# Designing a minibinder for a charged helical surface

A helical surface crowded with carboxylates and lysines is an awkward thing to bind. Those groups are comfortable in water, and a binder that covers them has to replace the interactions it takes away, with only a little nonpolar surface to help. That was the problem posed by this site on a coiled coil domain-containing protein from Desulfovermiculus, whose sequence here may represent just one domain.

Target sequence: MRTREEYIQDLKEKLDELNSKIDELQLQGKLAEMESRQEYEQQVQKFTDRRDEILERLNKMRDSSDEAWEDLRKGVDQAWSHLKEAFEQARSHFK

Starting binder, 86 residues: SNAEAEAGLSPAQKIARRRRIRRRNFKQSALASPRQLQSDGQKKLSSLQQKLAASSDGAERAELQAQIAEVHQVFREVEAYVRRIQ

Structure prediction before any mutation:
């Protein structure tokens, strides 16, 4: 059974890995033609904002009660799954 | 298999093992991407250098030189990225 602290650590590691892929996308955009760069920048900003929202939810989860954190976890799982899927769709678009 | 490798491990040991595997797999995948970025950057650099060599317009040359400097900055950022994921 995964504790709250173990869940938070696992999610932060997944977000760190996503951050690296967002950085890669930003570098790819800097090498793209001028007309495409705005699209890259907009996607990078969107993913960064969503990541920050998840990090904020994780911080609130750390301070929550043992009874409340399970509902918070479900919300974080859904937000993470949505972000991961949106990123994969965007990555496929830029290929 | 992962199931056989986890036989006899405690729940905490299974979590730690899965974290190590995920990090290893990510690192291997992430290191492949810098090679592609470097290749793309070199292609763009070569194209810009050819355009610069053929240009005699001062404004166009200044713009091409700025784009070349930008590609070199990307190379530095790729190096920094590689250091972060190792």
């Amino acid at each position: 059974m995964r504790t709250r602290e173990e869940y938070i650590q696992d999610l932060k590691e997944k977000l760190d890995e996503l951050n690296s892929k967002i950085d890669e996308l930003q570098l790819q955009g800097k090498l793209a033609e001028m007309e495409s760069r705005q699209e890259y920048e907009q996607q990078v900003q969107k993913f960064t904002d969503r990541r920050d929202e998840i990090l904020e939810r994780l911080n609130k989860m750390r301070d929550s009660s043992d009874e409340a954190w399970e509902d918070l976890r479900k919300g974080v799982d859904q937000a993470w799954s949505h972000l991961k899927e949106a990123f994969e769709q965007a990555r496929s678009h830029f290929k | 298999s992962n199931a056989e490798a986890e036989a006899g491990l405690s729940p905490a040991q299974k979590i730690a093992r899965r974290r190590r595997i995920r990090r290893r797999n990510f690192k291997q995948s992430a290191l492949a991407s810098p090679r592609q970025l470097q290749s793309d950057g070199q292609k763009k650099l070569s194209s810009l250098q050819q355009k610069l060599a053929a240009s005699s317009d001062g404004a166009e040359r200044a713009e091409l030189q700025a784009q070349i400097a930008e590609v070199h900055q990307v190379f530095r950022e790729v190096e920094a990225y590689v250091r972060r994921i190792q």

All structures and binding changes below came from a model's predictions for each variant, and none was measured.

The binder started with its second and third helices against the target. The second ran along an acidic stretch that included the target's Asp10, Glu13 and Glu17, and both helices met the target's Leu27 and Leu31 region. Each candidate was made from, and compared with, the best design so far, called the working design. Substituted positions always belong to the binder.

## 1. Positions 33 and 51

The first candidate had glycine in place of Ser33 and arginine in place of Lys51, both in the second helix. Ser33 had lain against the target's Glu24 and hydrogen-bonded to it, while Lys51 had no lasting contact.

The predicted verdict for binding was improvement, and both substitutions entered the working design. Gly33 only grazed Glu24, and Arg51 stayed clear of the target. The binder's Tyr81 now packed against Glu24 and hydrogen-bonded to it, while its Phe26 lost contact with the target's Ser20. Removing the serine may have made room for the tyrosine, but neither substitution was tested alone.

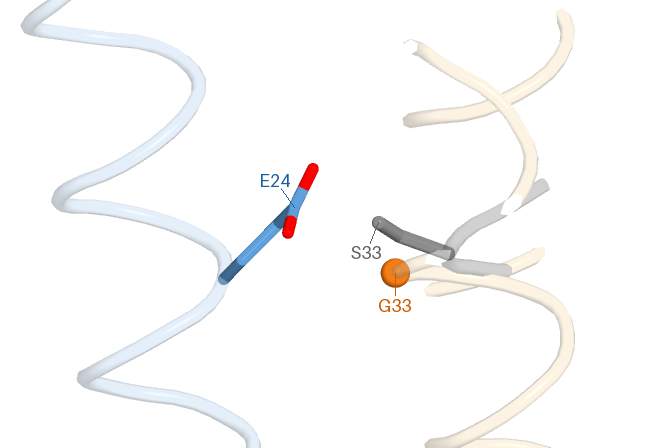
Glycine in place of Ser33 beside the target's Glu24, with the old side chain in gray, the new residue in orange and the target in blue. Only one of the repeated predictions is pictured each time, with dashes for its possible hydrogen bonds; a bond that most other predictions lack is treated as absent in the text.

## 2. Position 23

Next came asparagine in place of Arg23, a second-helix residue that formed a salt bridge with the target's Glu13.

The binder was predicted to bind worse, so the arginine stayed. Asn23 made no persistent contact. Being short and neutral, it probably could neither reach the glutamate nor offset the negative charge around it.

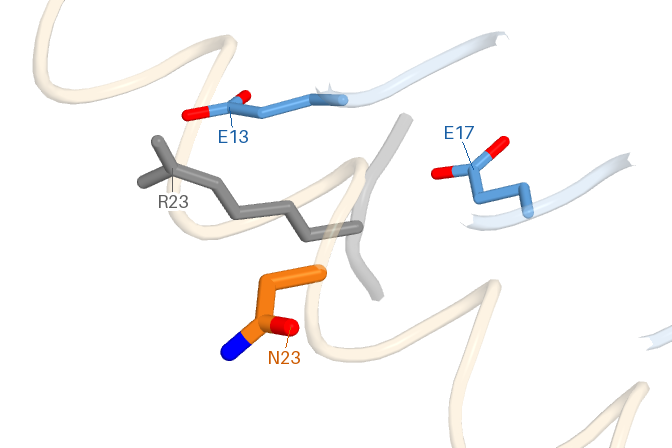
Asparagine in place of Arg23, with the target's Glu13 and Glu17.

## 3. Positions 70 and 81

This candidate put tyrosine in place of Glu70 and tryptophan in place of Tyr81, both in the third helix. Glu70 had formed a salt bridge with the target's Arg37. Tyr81 had rested on the target's Ser20 and Glu24, hydrogen-bonding to the latter.

For this pair, predicted binding was lower, and neither was kept. Tyr70 packed against the target's Lys30 and Arg37 and hydrogen-bonded to the Lys30 backbone. Trp81 hydrogen-bonded to Ser20 and spread over Asp23, Glu24 and Leu27. Meanwhile, the binder's Lys44 and Val71 stopped packing on the target's Leu31, and Val74 left Lys30. The lost salt bridge or the disturbed packing could have outweighed the new contacts, though the cost could not be assigned to either substitution.

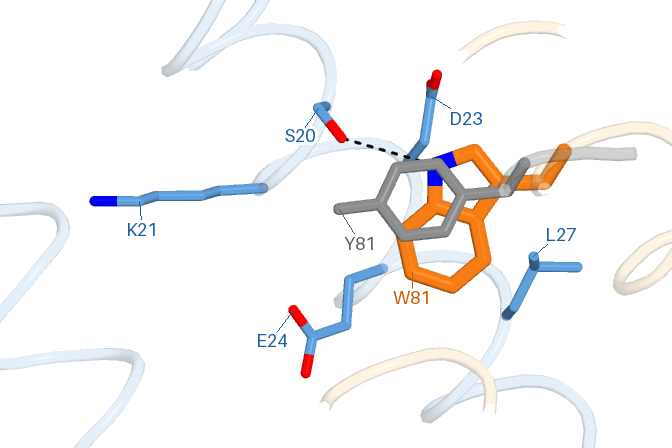
Tryptophan in place of Tyr81, with the target's Ser20, Lys21, Asp23, Glu24 and Leu27.

## 4. Position 22

Here the second helix received histidine in place of Arg22. The arginine had formed salt bridges with the target's Asp10 and Glu13 and leaned on Lys14.

On a quick pass through the prediction, this seemed to hurt binding, and it was dropped. His22 instead touched the target's Glu17 and hydrogen-bonded to it. A shorter, mostly uncharged ring was likely a poor replacement for a guanidinium group that could span neighboring carboxylates.

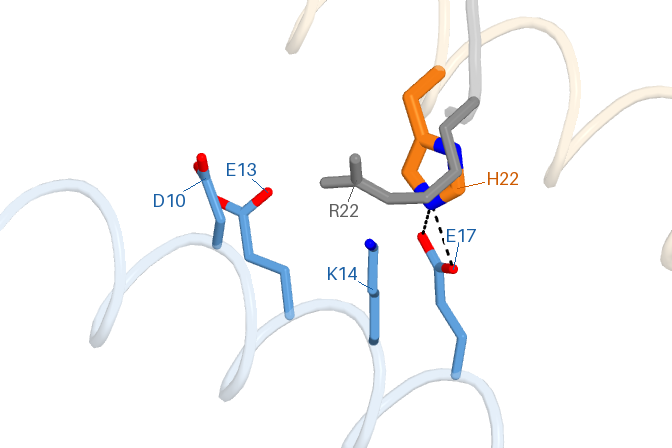
Histidine in place of Arg22, with the target's Asp10, Glu13, Lys14 and Glu17.

## 5. Position 85

The substitution was threonine in place of Ile85, near the end of the third helix. The isoleucine had no regular contact with the target.

When it came to this variant, predicted binding got worse, so Ile85 remained. Threonine did not engage the target either, but the binder's Arg23 lost its salt bridge with the target's Glu13. Local contacts did not explain the result. Isoleucine may have helped hold the binder's own helices in position.

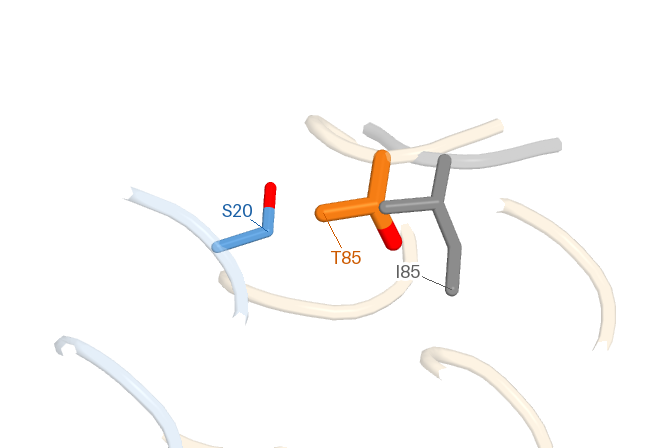
Threonine in place of Ile85, with the target's Ser20.

## 6. Positions 19 and 84

This candidate combined glutamine in place of Arg19, in the second helix, with glutamate in place of Arg84, in the third. Arg19 had packed against the target's Asp10, formed a salt bridge with it and hydrogen-bonded to the backbone of Glu6. Arg84 had only brushed the target's Asp23.

The modelled interaction suffered, and both arginines were retained. Neither new residue held a contact, and the binder's Arg22 and Arg23 also lost their salt bridges with the target's Glu13. Both substitutions made the binder less positive opposite an acidic surface, which plausibly explained the loss without showing which mattered more.

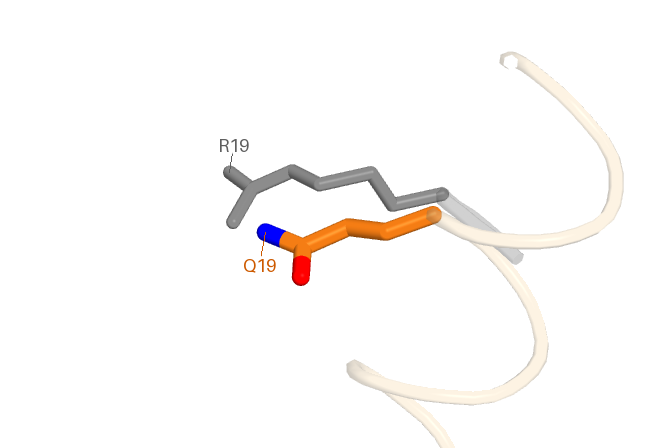
Glutamine in place of Arg19, with the old binder laid onto the new pose and no target residue close enough to draw.

## 7. Position 14

The next candidate carried arginine in place of Lys14, a second-helix residue with no sustained target contact.

The computed verdict for binding was essentially no change, and the working design kept its lysine. Arg14 found no partner either. Exchanging one positive side chain for another apparently mattered little away from the interface.

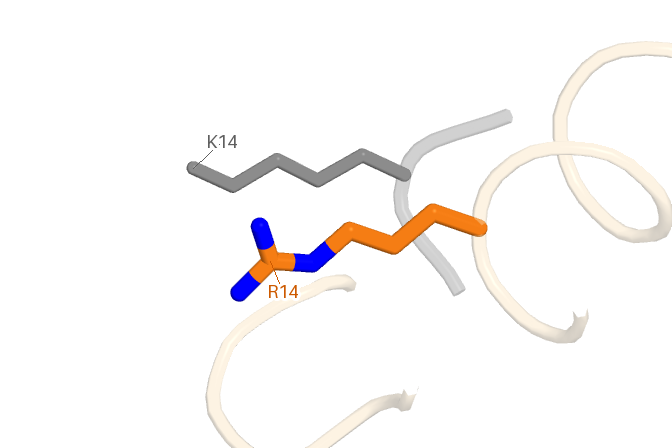
Arginine in place of Lys14, with no target residue near enough to show.

## 8. Position 81

This time the third helix had arginine in place of Tyr81. The tyrosine had packed against the target's Ser20 and Glu24, with a hydrogen bond to Glu24.

The binder was predicted to bind better, and Arg81 joined the working design. It lay against Ser20, hydrogen-bonded to that residue's side chain and backbone, and formed salt bridges with Asp23 and Glu24. The binder's Val74 also gained packing on the target's Leu27. This polar, acidic patch probably suited a hydrogen-bond donor able to carry positive charge better than it suited a large, neutral aromatic group.

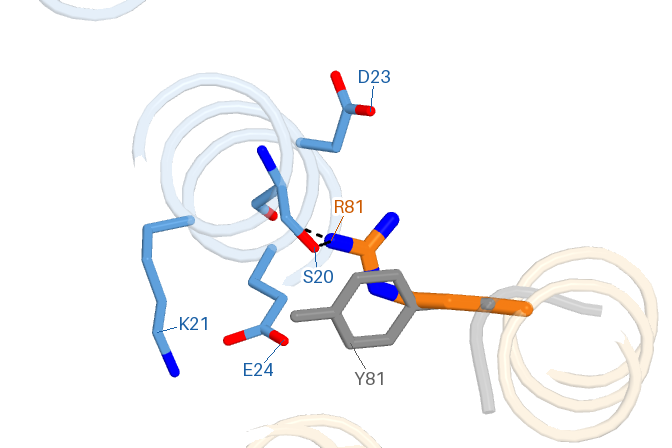
Arginine in place of Tyr81, with the target's Ser20, Lys21, Asp23 and Glu24.

## 9. Position 34

The substitution here was alanine in place of Pro34, within the second helix. The proline had made only glancing contact with the target's Glu24.

For this candidate, predicted binding was higher, and Ala34 was carried forward. It made no steady contact itself. The binder's Arg22 gained packing on the target's Lys14 and Phe26 regained Ser20, while Leu37 lost contact with Glu24 and Arg81 lost its salt bridge to Asp23. That mixed exchange offered no clear explanation. Proline cannot donate a backbone hydrogen bond, so alanine may have helped by allowing a more regular helix.

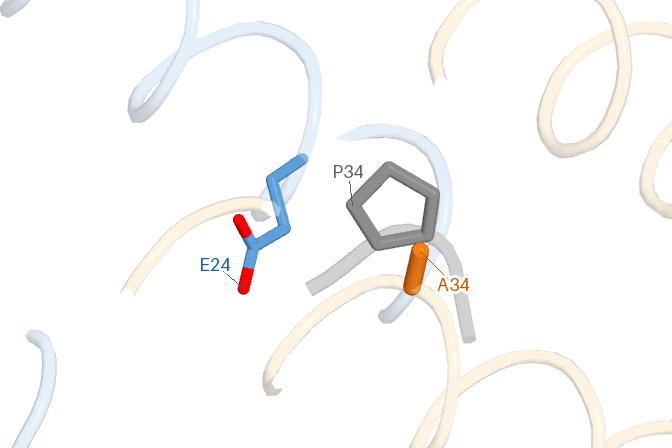
Alanine in place of Pro34, with the target's Glu24.

## 10. Positions 2 and 40

This candidate paired glutamine in place of Asn2, in the first helix, with asparagine in place of Asp40, in the second. Asn2 had no stable target contact, and Asp40 just skimmed the target's Leu31.

At a quick look, the pair seemed binding-neutral in the model, and it was not adopted. Gln2 stayed out of the interface, and Asn40 skimmed Leu31 as the aspartate had. The charge at position 40 appeared to matter little.

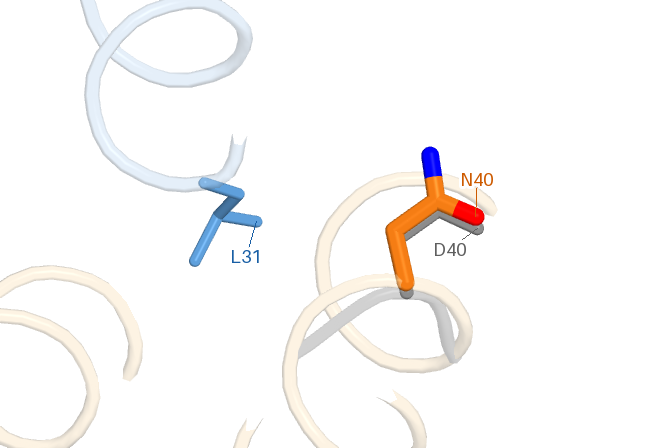
Asparagine in place of Asp40, with the target's Leu31.

## 11. Position 37

Next was glycine in place of Leu37. This second-helix leucine had packed against the target's Leu27 and Gln28.

With this substitution, modelled binding got worse, and the leucine stayed. Gly37 had only a faint contact with the target's Leu31. Farther along the helix, the binder's Arg19 switched from the target's Asp10 to Glu13, while Ile15 picked up Arg2 and Arg23 picked up Glu17. These shifts evidently did not make up for the leucine. Glycine probably left scarce nonpolar surface uncovered and may also have loosened the helix.

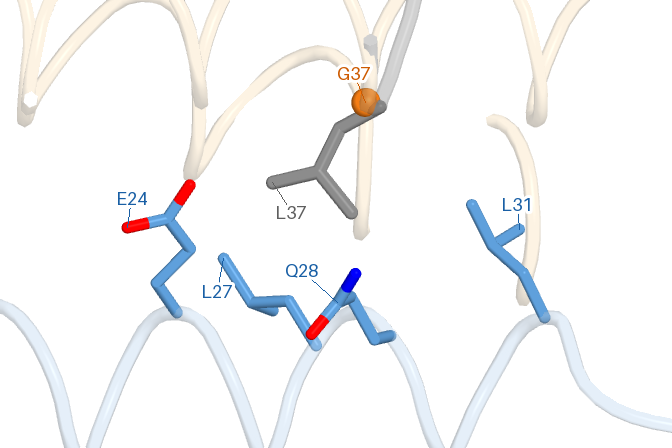
Glycine in place of Leu37, with the target's Glu24, Leu27, Gln28 and Leu31.

## 12. Positions 71 and 81

The third helix received methionine in place of Val71 and histidine in place of Arg81. Val71 had packed on the target's Leu31. Arg81 had hydrogen-bonded to the target's Ser20 and lain against Glu24, forming a salt bridge with it.

The predicted interaction was largely unaffected, so the working design stood. Met71 still touched Leu31, and His81 packed on Ser20, Glu24 and Leu27 without arginine's polar bonds. The binder's Val74 and Glu77 lost contact with Leu27, while Glu77 gained a salt bridge with the target's Lys30. Packing by the compact, polar ring may have compensated for the lost bonds, or methionine may have offset a cost. Either way, the salt bridge at position 81 did not look indispensable.

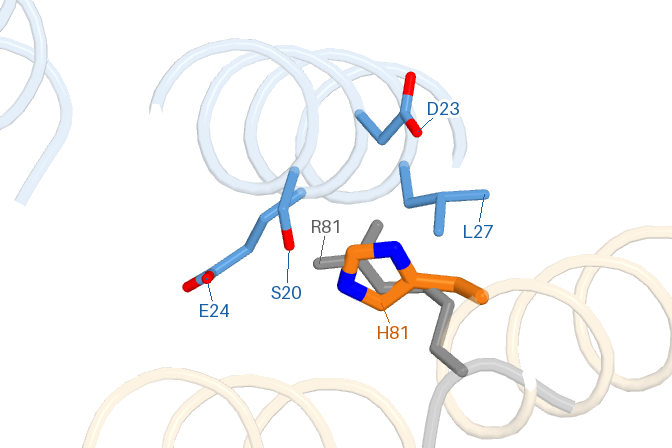
Histidine in place of Arg81, with the target's Ser20, Asp23, Glu24 and Leu27.

## 13. Position 2

Glutamine in place of Asn2 was then tried alone. The first-helix asparagine had no ongoing contact with the target.

The verdict for predicted binding was no real change, and it was left out. Gln2 likewise touched nothing consistently. Some distant contacts appeared, including a salt bridge from the binder's Arg19 to the target's Glu13, but these may have been ordinary variation among flexible side chains.

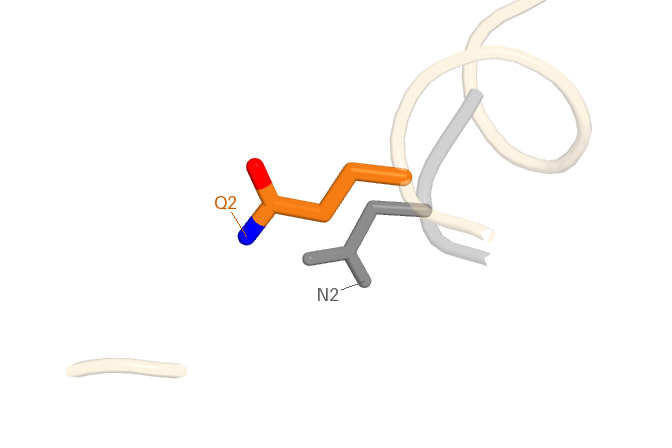
Glutamine in place of Asn2, with no target residue within drawing range.

## 14. Position 21

This candidate had valine in place of Ile21, which sat in the second helix without engaging the target.

The binder was expected to bind about equally well, and Ile21 was retained. Valine made no target contact either, so trimming a methylene group probably left the binding face intact.

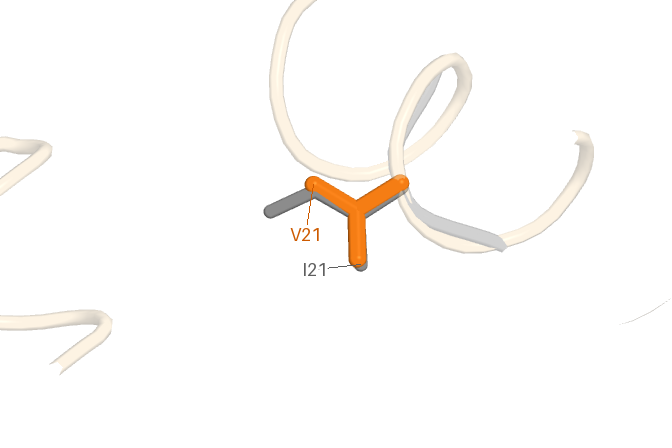
Valine in place of Ile21, with no target residue close enough to include.

## 15. Position 12

The substitution was serine in place of Ala12, early in the second helix. The alanine had no consistent partner on the target.

For this variant, computed binding was steady, and the working design did not change. Ser12 also stayed out of contact, so its hydroxyl presumably had nothing to contribute to the interface.

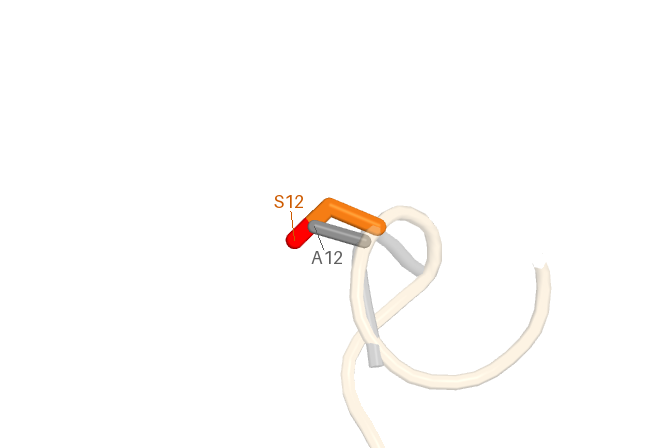
Serine in place of Ala12, with no target residue near enough to draw.

## 16. Position 17

Here the second helix had tyrosine in place of Arg17, a residue with no lasting hold on the target.

A quick pass suggested a binding-neutral prediction, and the substitution was not kept. Tyr17 made no steady contact. The binder's Arg19 traded the target's Asp10 for Glu13, and Arg23 gained a salt bridge with Glu17. Unlike the arginines that reached the acidic stretch, this one appeared dispensable.

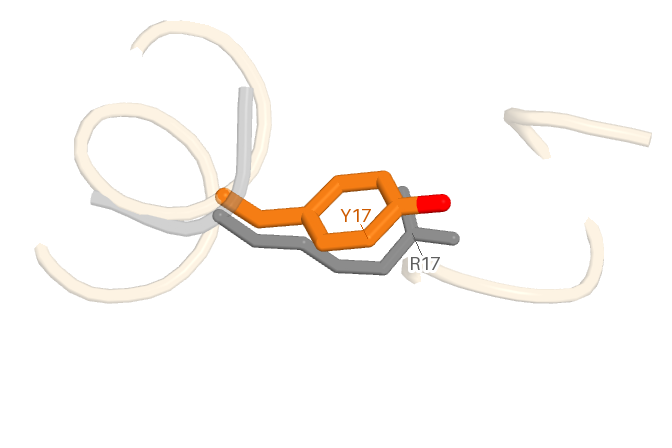
Tyrosine in place of Arg17, with no target residue close enough to appear.

## The resulting design

The best design was candidate 9, which differed from the start by Gly33, Ala34, Arg51 and Arg81. It was predicted to bind far better than the starting binder, and its interface was modelled with confidence.

Final sequence: SNAEAEAGLSPAQKIARRRRIRRRNFKQSALAGARQLQSDGQKKLSSLQQRLAASSDGAERAELQAQIAEVHQVFREVEARVRRIQ

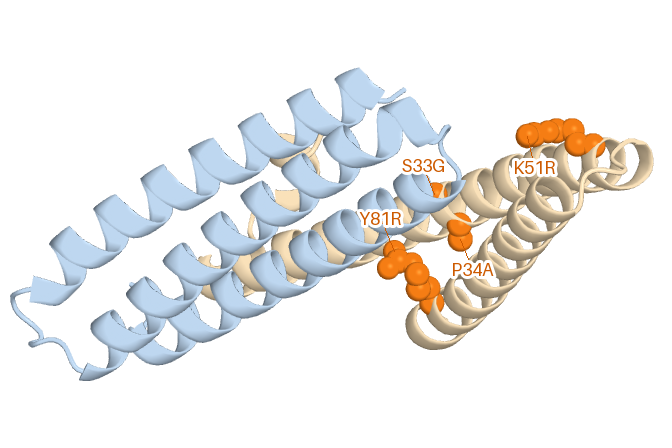
The whole final complex, with the target in pale blue, the binder in pale orange and the side chains that differ from the start as orange spheres.

## What this target wants from a binder

The predictions favored long, positive side chains facing the target's Asp10, Glu13 and Glu17, supplied by the binder's Arg19, Arg22 and Arg23. Shorter, neutral replacements fared worse at positions 22 and 23, and at 19 when combined with an acidic residue at 84. Nearby, the binder's Phe26 covered the target's Glu17, Ser20 and Lys21, though it was never varied. Opposite Ser20 and Glu24, arginine at position 81 was favored over tyrosine, and histidine was tolerated alongside Met71.

Around the target's Leu27 and Leu31, the models favored nonpolar packing from the binder's Leu37, supported by Val71 and Val74. The binder's Lys44 hydrogen-bonded to the target backbone at Leu31 and Ala32, and Glu70 paired with the target's Arg37. Within the binder, alanine was preferred to proline at position 34, and isoleucine to threonine at 85, despite neither making steady contact.

The predictions argued against removing the interfacial arginines along the acidic stretch, stripping away the side chain at position 37, or introducing tyrosine at 70 and tryptophan at 81 together. Substitutions away from the interface at positions 2, 12, 14, 17 and 21 made little predicted difference.